Side-chain preferences of a minibinder against a bacterial HIT domain-containing protein

The surface covered by the binder lies on a bacterial HIT domain-containing protein and is formed mainly by helices and loops near the C-terminal end of the sequence shown. It combines aromatic and aliphatic side chains with a glycine-containing loop and several polar groups. The binder, a 75-residue helical miniprotein, lays its second and third helices across this surface.

Target sequence: MDDDGLLRLWAPHRMVYIAGQSNAGQKQPEGCPFCLAPGLEEPETLVVARGEAVYALLNLYPYNPGHLLVCPYRHVADYTDLTEAETAEVAAFTRTAMRVVRSVSSPHGFNIGMNQGSIAGAGIAAHLHQHVVPRWGGDANFMPVIGQTKILPQLLAETRDLILKAWPAV

Starting binder sequence: MSAKEILELLRNEFEKLKKEKEAGMSNDEIDDEIAKLMKEIIELLEEIEDEEEYDRVVKEFVKILMKEFFELFGQ

Predicted starting complex, target first:
């Protein structure tokens, strides 16, 4: 059992990976998937909520059903460069995301946090994104099997519908 | 295998897993059984050649899968 595809568990960025940290890319708003995501329309959009300074979307390559990302609109790579307003709203959206996912799917726990820099595991190191990953006991092999199939787009669509329905109105 | 039979297989196997979990099956064992079941069902779904039927069945499959997954694990 050599090829199981597990090497790409943290490859949400594979489809949208941009070499913006290369010699050619000092600023990459046109090519950065997190800069572009707020502008995507239905039915392609995975965005579930838009705030003043940040937005939330489903991860295209989720570890588990309901894996959300909370991202500033601004193309910023370093947590210490976030404004006070951005920092506060990332925290507020993370709390809301956890409550919504809990109401939808009753996870046993969460992994929450950012990977800053490629060495820390960030797939898109140029644009900060806060992970919110729901976890259940026995959840290790579900997404590795499903995520490599034509079922994934439908799973994302169904998950998005549930989360949108549960997300509080402003 | 018909679309109906595939969906029934999903329901039946998850019900079996729920009973085995109650009887003491470990999370590692459930994890292995889920992987096996998902691979089997995905192969069956890929045999559906009509695209409209495939899309309809996959949509229904995902709804059942999420419900069964959350019932199995969300205790």
């Amino acid at each position: 059992m050599d090829d199981d595809g597990l090497l790409r568990l943290w490859a949400p960025h594979r489809m949208v990976y941009i070499a913006g940290q290369s010699n050619a890319g000092q600023k990459q708003p046109e090519g950065c998937p997190f800069c572009l995501a707020p502008g995507l329309e239905e039915p392609e959009t995975l965005v579930v909520a838009r705030g003043e300074a940040v937005y939330a979307l489903l991860n295209l390559y989720p570890y588990n059903p309901g894996h959300l990302l909370v991202c500033p609109y601004r193309h910023v790579a370093d947590y210490t460069d976030l404004t006070e307003a951005e920092t506060a709203e990332v925290a507020a959206f993370t709390r809301t995301a956890m409550r919504v996912v809990r109401s939808v799917s009753s996870p046993h726990g969460f992994n929450i946090g950012m990977n800053q820099g490629s060495i820390a595991g960030a797939g898109i190191a140029a644009h900060l994104h806060q992970h919110v990953v729901p976890r259940w006991g026995g959840d290790a092999n579900f997404m590795p099997v499903i995520g490599q199939t034509k079922i994934l787009p439908q799973l994302l669509a169904e998950t998005r519908d549930l989360i949108l329905k549960a997300w509080p109105a402003v | 295998m018909s679309a109906k039979e595939i969906l029934e297989l999903l329901r039946n196997e998850f019900e079996k897993l729920k009973k085995e979990k109650e009887a003491g099956m470990s999370n590692d064992e459930i994890d292995d059984e889920i992987a096996k079941l998902m691979k089997e069902i995905i192969e069956l779904l890929e045999e559906i050649e009509d695209e409209e039927e495939y899309d309809r069945v996959v949509k229904e499959f995902v709804k059942i899968l999420m419900k069964e997954f959350f019932e199995l694990f969300g205790q």

All structures are computed rather than measured, and every effect on binding is a judgement drawn from how a structure prediction model rates the interface. Each step introduces a mutation into the working design, the best binder so far, and is compared with it. Residues numbered above 100 belong to the target, and lower numbers refer to the binder unless stated otherwise.

1. The first mutation, p.Ile42Val, shortens a helix 2 side chain that rests against Thr149 and Ile151 of the target. It is predicted to be neutral, and the starting sequence remains the working design. Valine keeps the contact with Thr149 but no longer reaches Ile151, which suggests that the extra carbon of isoleucine contributes little.

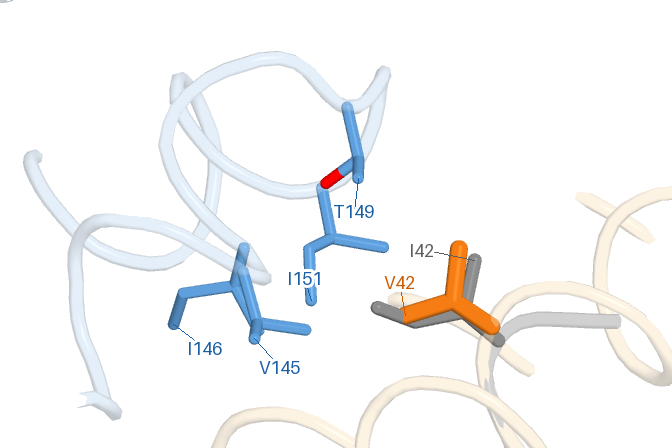
The site of p.Ile42Val, with the old side chain in gray, the new one in orange, and target residues Val145, Ile146, Thr149 and Ile151 in blue. The close-ups each come from a single predicted structure, whose polar contacts are dashed; the description keeps to bonds found in a majority of the models.

2. In p.Ile34Met, methionine replaces a helix 2 residue that only grazes the target's Phe142. The ranking is essentially unchanged, so isoleucine stays. Methionine settles against Phe142 and Ile42 gains a contact with Ile146, but Asp31 loses a hydrogen bond to Asn141. The added packing and the lost bond may offset each other.

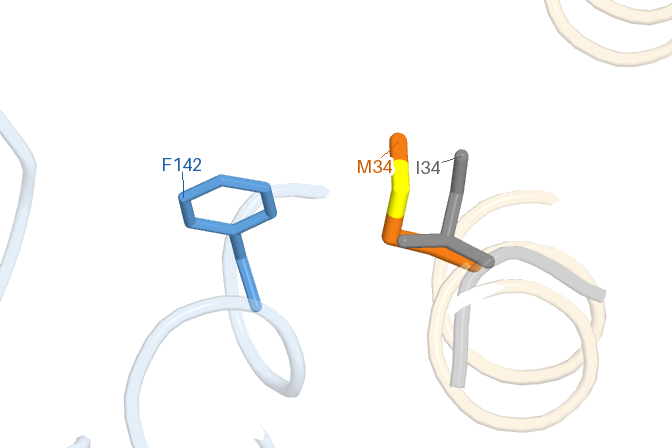
Position 34 before and after p.Ile34Met, beside target Phe142.

3. Phe61, on helix 3, lies against target Ile151, and p.Phe61Thr exchanges its ring for a small polar group. The variant comes out level in the prediction and is not retained. Threonine makes no lasting contact with the target, and Val58 also parts from Ile151, so these contacts appear dispensable.

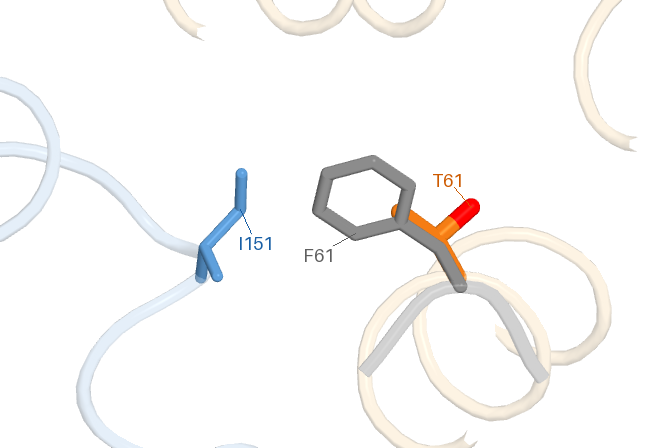
The mutation p.Phe61Thr, shown with target Ile151.

4. Near the end of helix 3, p.Gly74Ser adds a side chain where glycine has only marginal contact with target Ser106 and His108. Predicted affinity increases, and Ser74 enters the working design. The contacts do not explain the gain, since serine finds no steady partner and Phe73 loses its contact with Gly138. One possibility is that a residue less flexible than glycine steadies the end of the helix.

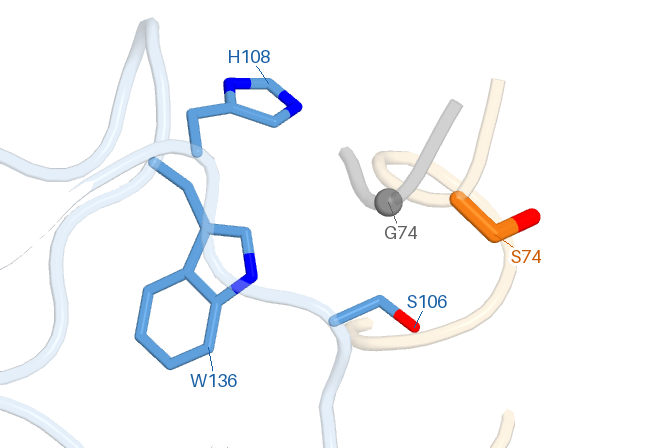
Target Ser106, His108 and Trp136 around the site of p.Gly74Ser.

5. The mutation p.Ala35Leu enlarges a helix 2 residue that lightly brushes target Asn141 and Val145. This variant ranks worse, and alanine is kept. The prediction cannot place the binder with confidence, so no new contacts can be described. Leucine may be too bulky for a position facing the target at such short range.

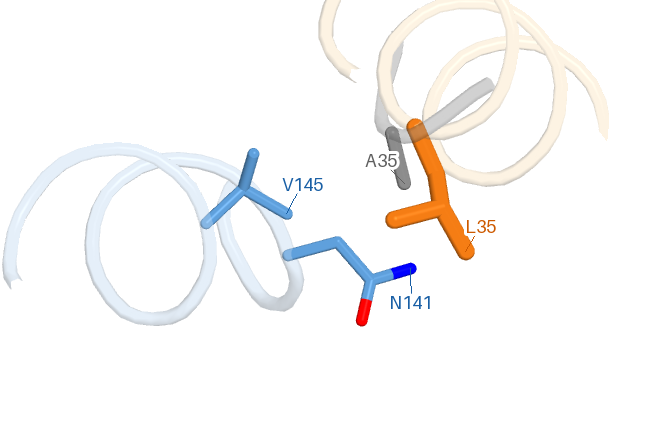
A view of p.Ala35Leu with target Asn141 and Val145.

6. With p.Ile42Phe, an aromatic ring replaces the isoleucine, which in the working design touches target Val145, Thr149 and Ile151. Predicted affinity decreases, and the mutation is set aside. Phenylalanine retains only Thr149, and Met38 loses its contact with Phe142, although Glu46 gains a salt bridge to Lys150. Since valine is tolerated here, the likely difficulty is that the larger ring disturbs the seating of helix 2.

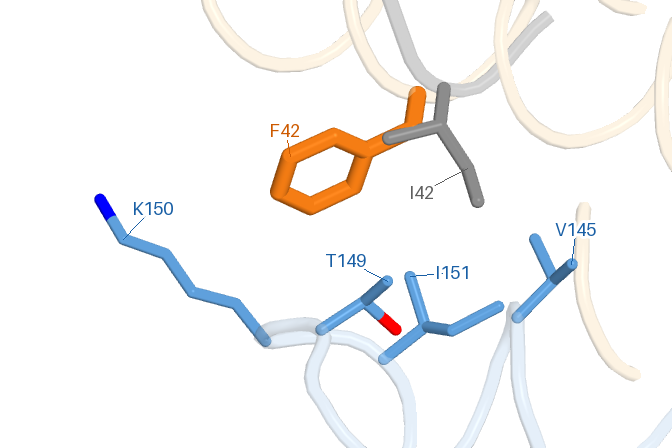
The site of p.Ile42Phe among target Val145, Thr149, Lys150 and Ile151.

7. A charge reversal, p.Lys59Glu, alters a helix 3 residue that leans on target Gln154. The prediction shows no appreciable change, and lysine remains. Glutamate preserves the Gln154 contact while bringing its negative charge near that of Glu158. Any repulsion seems to cost little, perhaps because water screens the charges.

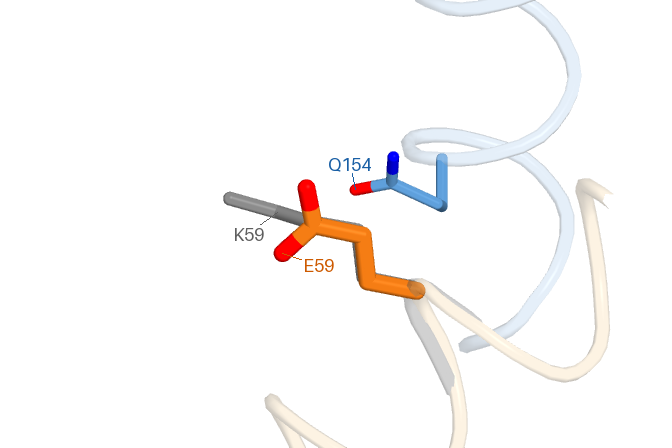
The mutation p.Lys59Glu next to target Gln154.

8. At the same position, p.Lys59Gln puts an uncharged amide in place of the lysine touching Gln154. It ranks about the same as the working design and is not adopted. Glutamine also contacts Gln154. With positive, negative and neutral residues performing alike, charge appears unimportant here.

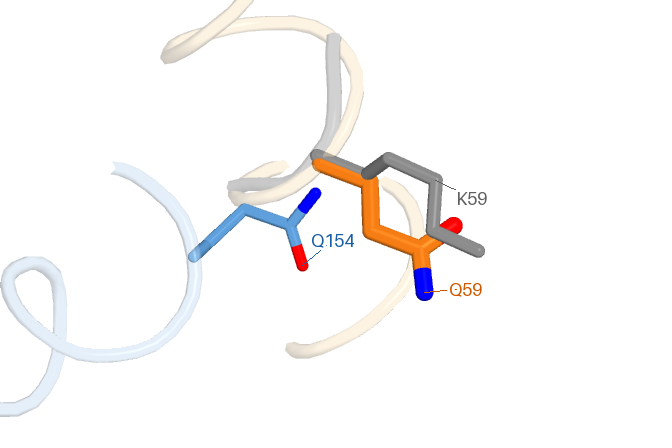
Target Gln154 and the side chains exchanged in p.Lys59Gln.

9. Met66 extends from helix 3 to Leu155, Glu158 and Thr159 on a target helix, and p.Met66Gly removes its side chain. The variant comes out far behind in the prediction and is discarded. No reliable bound arrangement emerges. Glycine probably leaves a gap in the nonpolar packing, and it may also loosen the binder's helix.

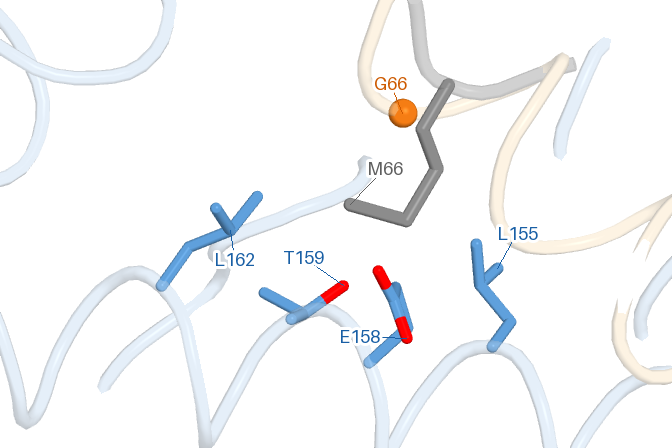
The p.Met66Gly variant laid onto the earlier design's pose, with target Leu155, Glu158, Thr159 and Leu162.

10. The mutation p.Met66Leu substitutes a branched side chain for the same methionine, again opposite Leu155, Glu158 and Thr159. Predicted affinity increases greatly, and Leu66 joins Ser74 in the working design. Leucine touches the target's Pro65, Leu155 and Glu158, while Phe73 regains its contact with Gly138. It plausibly fills this hydrophobic space more snugly than methionine, with less flexibility to give up on binding.

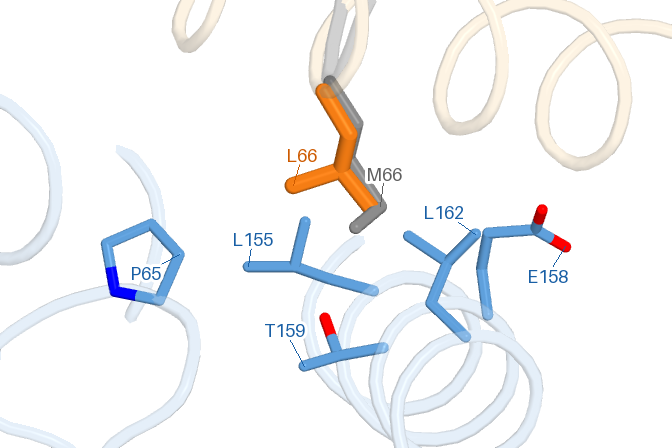
A view of p.Met66Leu with target residues Pro65, Leu155, Glu158, Thr159 and Leu162.

11. One helical turn further on, p.Phe70Gln replaces a ring nestled against the target's Pro65, Ser105 and Trp136. The change is predicted to be strongly deleterious, so phenylalanine stays. Glutamine keeps Ser105 and forms a hydrogen bond to the backbone of Val104, and Ile42 picks up Val145, but position 70 no longer meets the proline or the tryptophan. The new polar bond apparently cannot compensate for the lost packing against their rings.

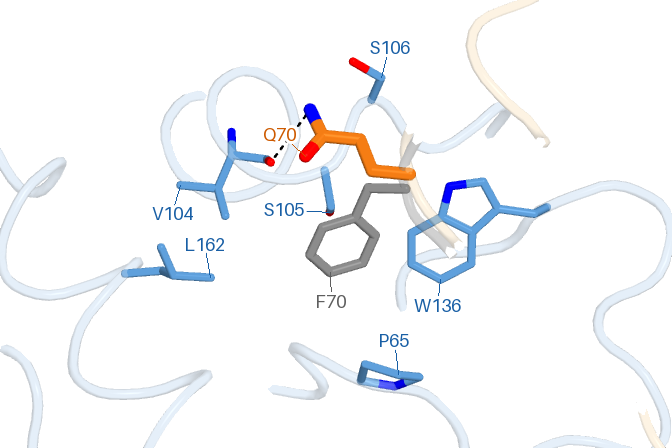
Target Pro65, Val104, Ser105, Ser106, Trp136 and Leu162 around p.Phe70Gln.

12. In helix 2, p.Leu45Ile moves the branch point of a side chain that scarcely reaches target Ile151. The variant ranks worse and is dropped. Isoleucine makes fuller contact with Ile151, so the interface contacts do not account for the result. Branching close to the backbone may suit the helix or the binder's own core less well.

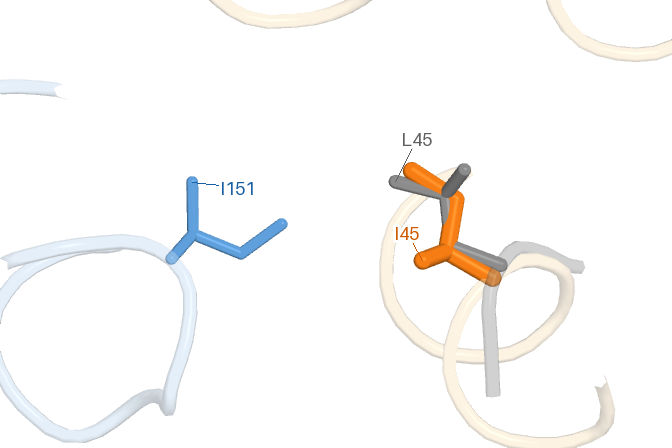
The mutation p.Leu45Ile beside target Ile151.

13. The mutation p.Phe73Met alters a helix 3 residue that lies against target His108, Trp136, Gly137 and Gly138 and makes a backbone hydrogen bond to His108. It comes out far ahead in the prediction, and Met73 is carried forward with Leu66 and Ser74. Methionine preserves the hydrogen bond and rests on Trp136, Gly138 and Asp139, while Ser74 now meets Ser106. A flexible, unbranched chain may follow the contour of this target loop better than a rigid ring.

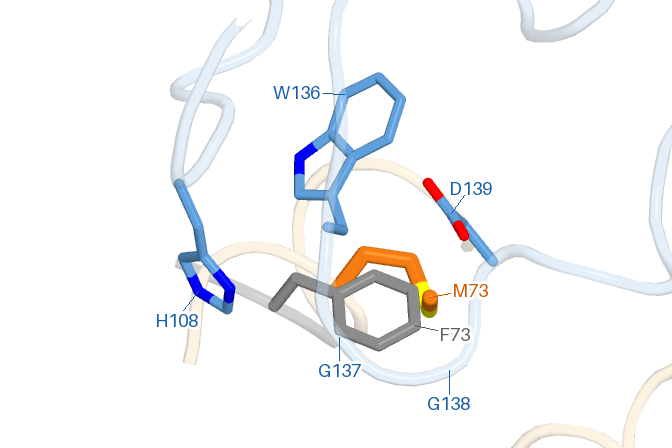
The site of p.Phe73Met with target His108, Trp136, Gly137, Gly138 and Asp139.

14. Phe69 of helix 3 contacts the target's Pro65, Trp136 and Phe142, and p.Phe69Tyr adds a hydroxyl to its ring. Predicted affinity holds steady, leaving the working design as it is. Tyrosine keeps target Pro65 and Phe142 but loses Trp136. The shared aromatic ring probably supplies the useful packing, with no net benefit from the hydroxyl.

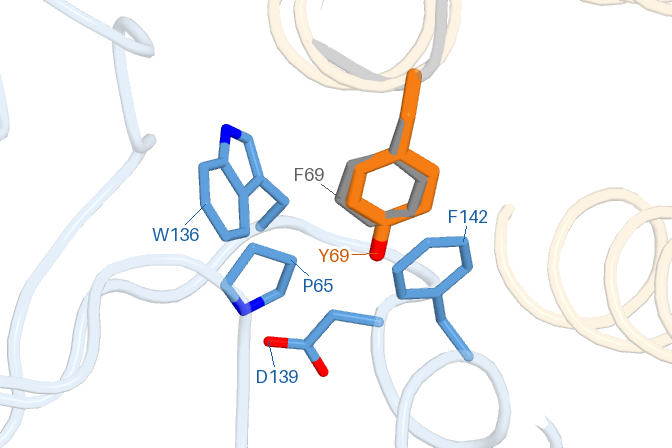
Target Pro65, Trp136, Asp139 and Phe142 at the site of p.Phe69Tyr.

15. Early in helix 2, p.Asn27Thr changes a residue that sits against target Gly137 and Gly138. The two designs rank alike, and asparagine is retained. Threonine touches only Gly137, which suggests that the contact from this position to Gly138 is of minor importance.

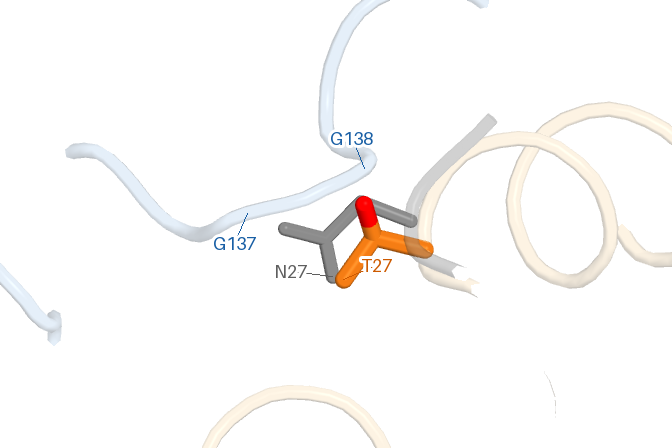
A view of p.Asn27Thr with target Gly137 and Gly138.

16. In p.Leu66Phe, a ring takes the place of the leucine, which at this stage contacts target Leu155, Glu158 and Thr159. Predicted affinity decreases sharply, and leucine is kept. Phenylalanine lies against the target's Pro65, Ser105, Thr159 and Leu162. Along helix 2, Ile34, Ala35 and Ile42 gain contacts with Gly138, Asn141 and Ile146, respectively, but Asn27 leaves Gly137 and Asp31 loses its hydrogen bonds to the backbone of Ala140 and Asn141. The ring seems too large for the space that leucine fills, shifting the binder at the expense of distant polar contacts.

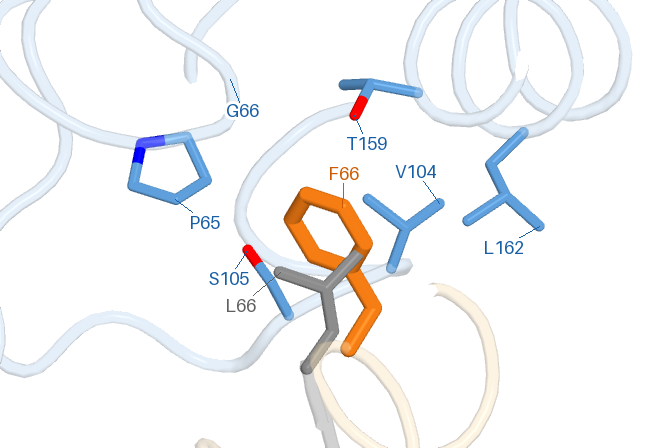
The site of p.Leu66Phe, with the old binder laid onto the new pose, and target residues Pro65, Gly66, Val104, Ser105, Thr159 and Leu162.

17. The mutation p.Lys63Arg conserves the positive charge of a helix 3 residue adjoining target Glu158. It is predicted to be neutral and is not taken up. Arginine touches Glu158 just as lysine does, so the two long basic side chains appear interchangeable.

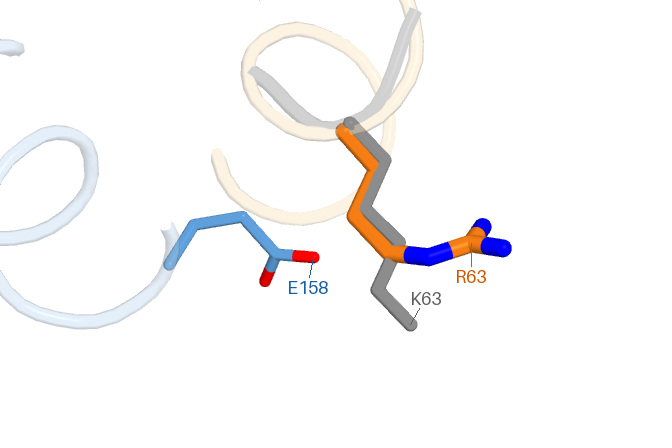
The mutation p.Lys63Arg alongside target Glu158.

18. On helix 2, p.Asp32Lys reverses the charge of a residue in glancing contact with target Asn141. The ranking hardly moves, and aspartate stays. Lysine has no persistent contact with the target, consistent with a position peripheral to the interface.

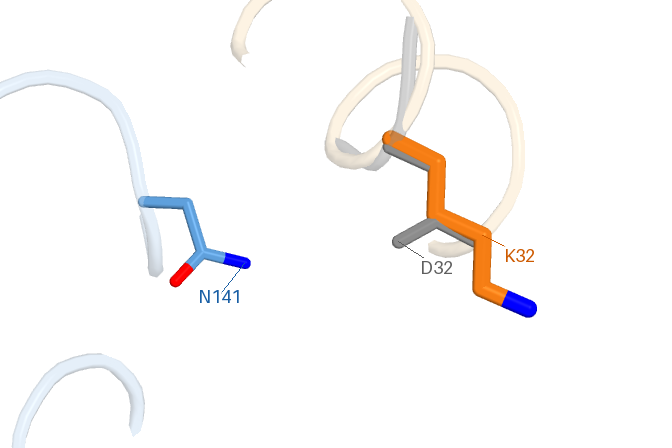
Target Asn141 and the side chains exchanged in p.Asp32Lys.

The best design overall is the one formed at step 13, p.Met66Leu/p.Phe73Met/p.Gly74Ser. It ranks far better than the starting binder, and its interface is predicted with confidence.

Final binder sequence: MSAKEILELLRNEFEKLKKEKEAGMSNDEIDDEIAKLMKEIIELLEEIEDEEEYDRVVKEFVKILLKEFFELMSQ

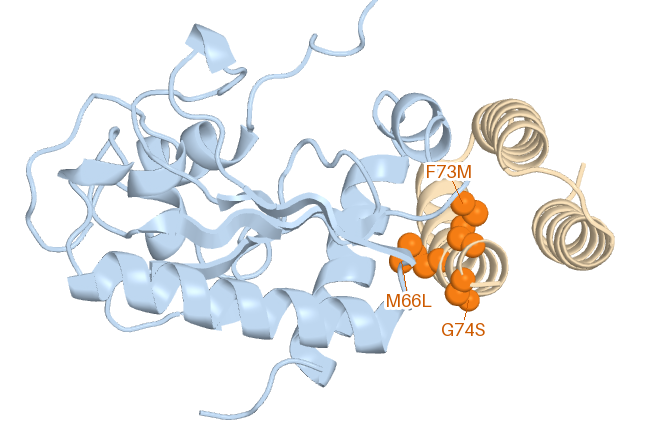
The whole final complex, with the target in pale blue, the binder in pale orange, and the side chains that differ from the start as orange spheres.

Against this target, the predictions favor well-fitted hydrophobic side chains at binder positions 66, 70 and 73, along one face of helix 3. Position 66, opposite Leu155, Glu158 and Thr159, does best with leucine, less well with methionine, and poorly with glycine or phenylalanine. Position 70 favors phenylalanine over polar glutamine against the target's Pro65 and Trp136, whereas position 73 favors flexible methionine over phenylalanine along the loop from Trp136 to Asp139. Nearby, either phenylalanine or tyrosine serves at 69, and serine is preferred to glycine at 74.

On helix 2, the favored arrangement keeps Asp31 hydrogen-bonded to Ala140 and Asn141 and Met38 against Phe142, although neither binder residue is tested by mutation. The predictions argue against added bulk at 35 and 42, where alanine and a branched aliphatic residue, respectively, fit well, and against isoleucine in place of leucine at 45. The substitutions tried at 27, 32, 34, 59, 61 and 63 make little difference, so predicted affinity appears to depend more on the size and shape of a few nonpolar side chains than on the surrounding charges.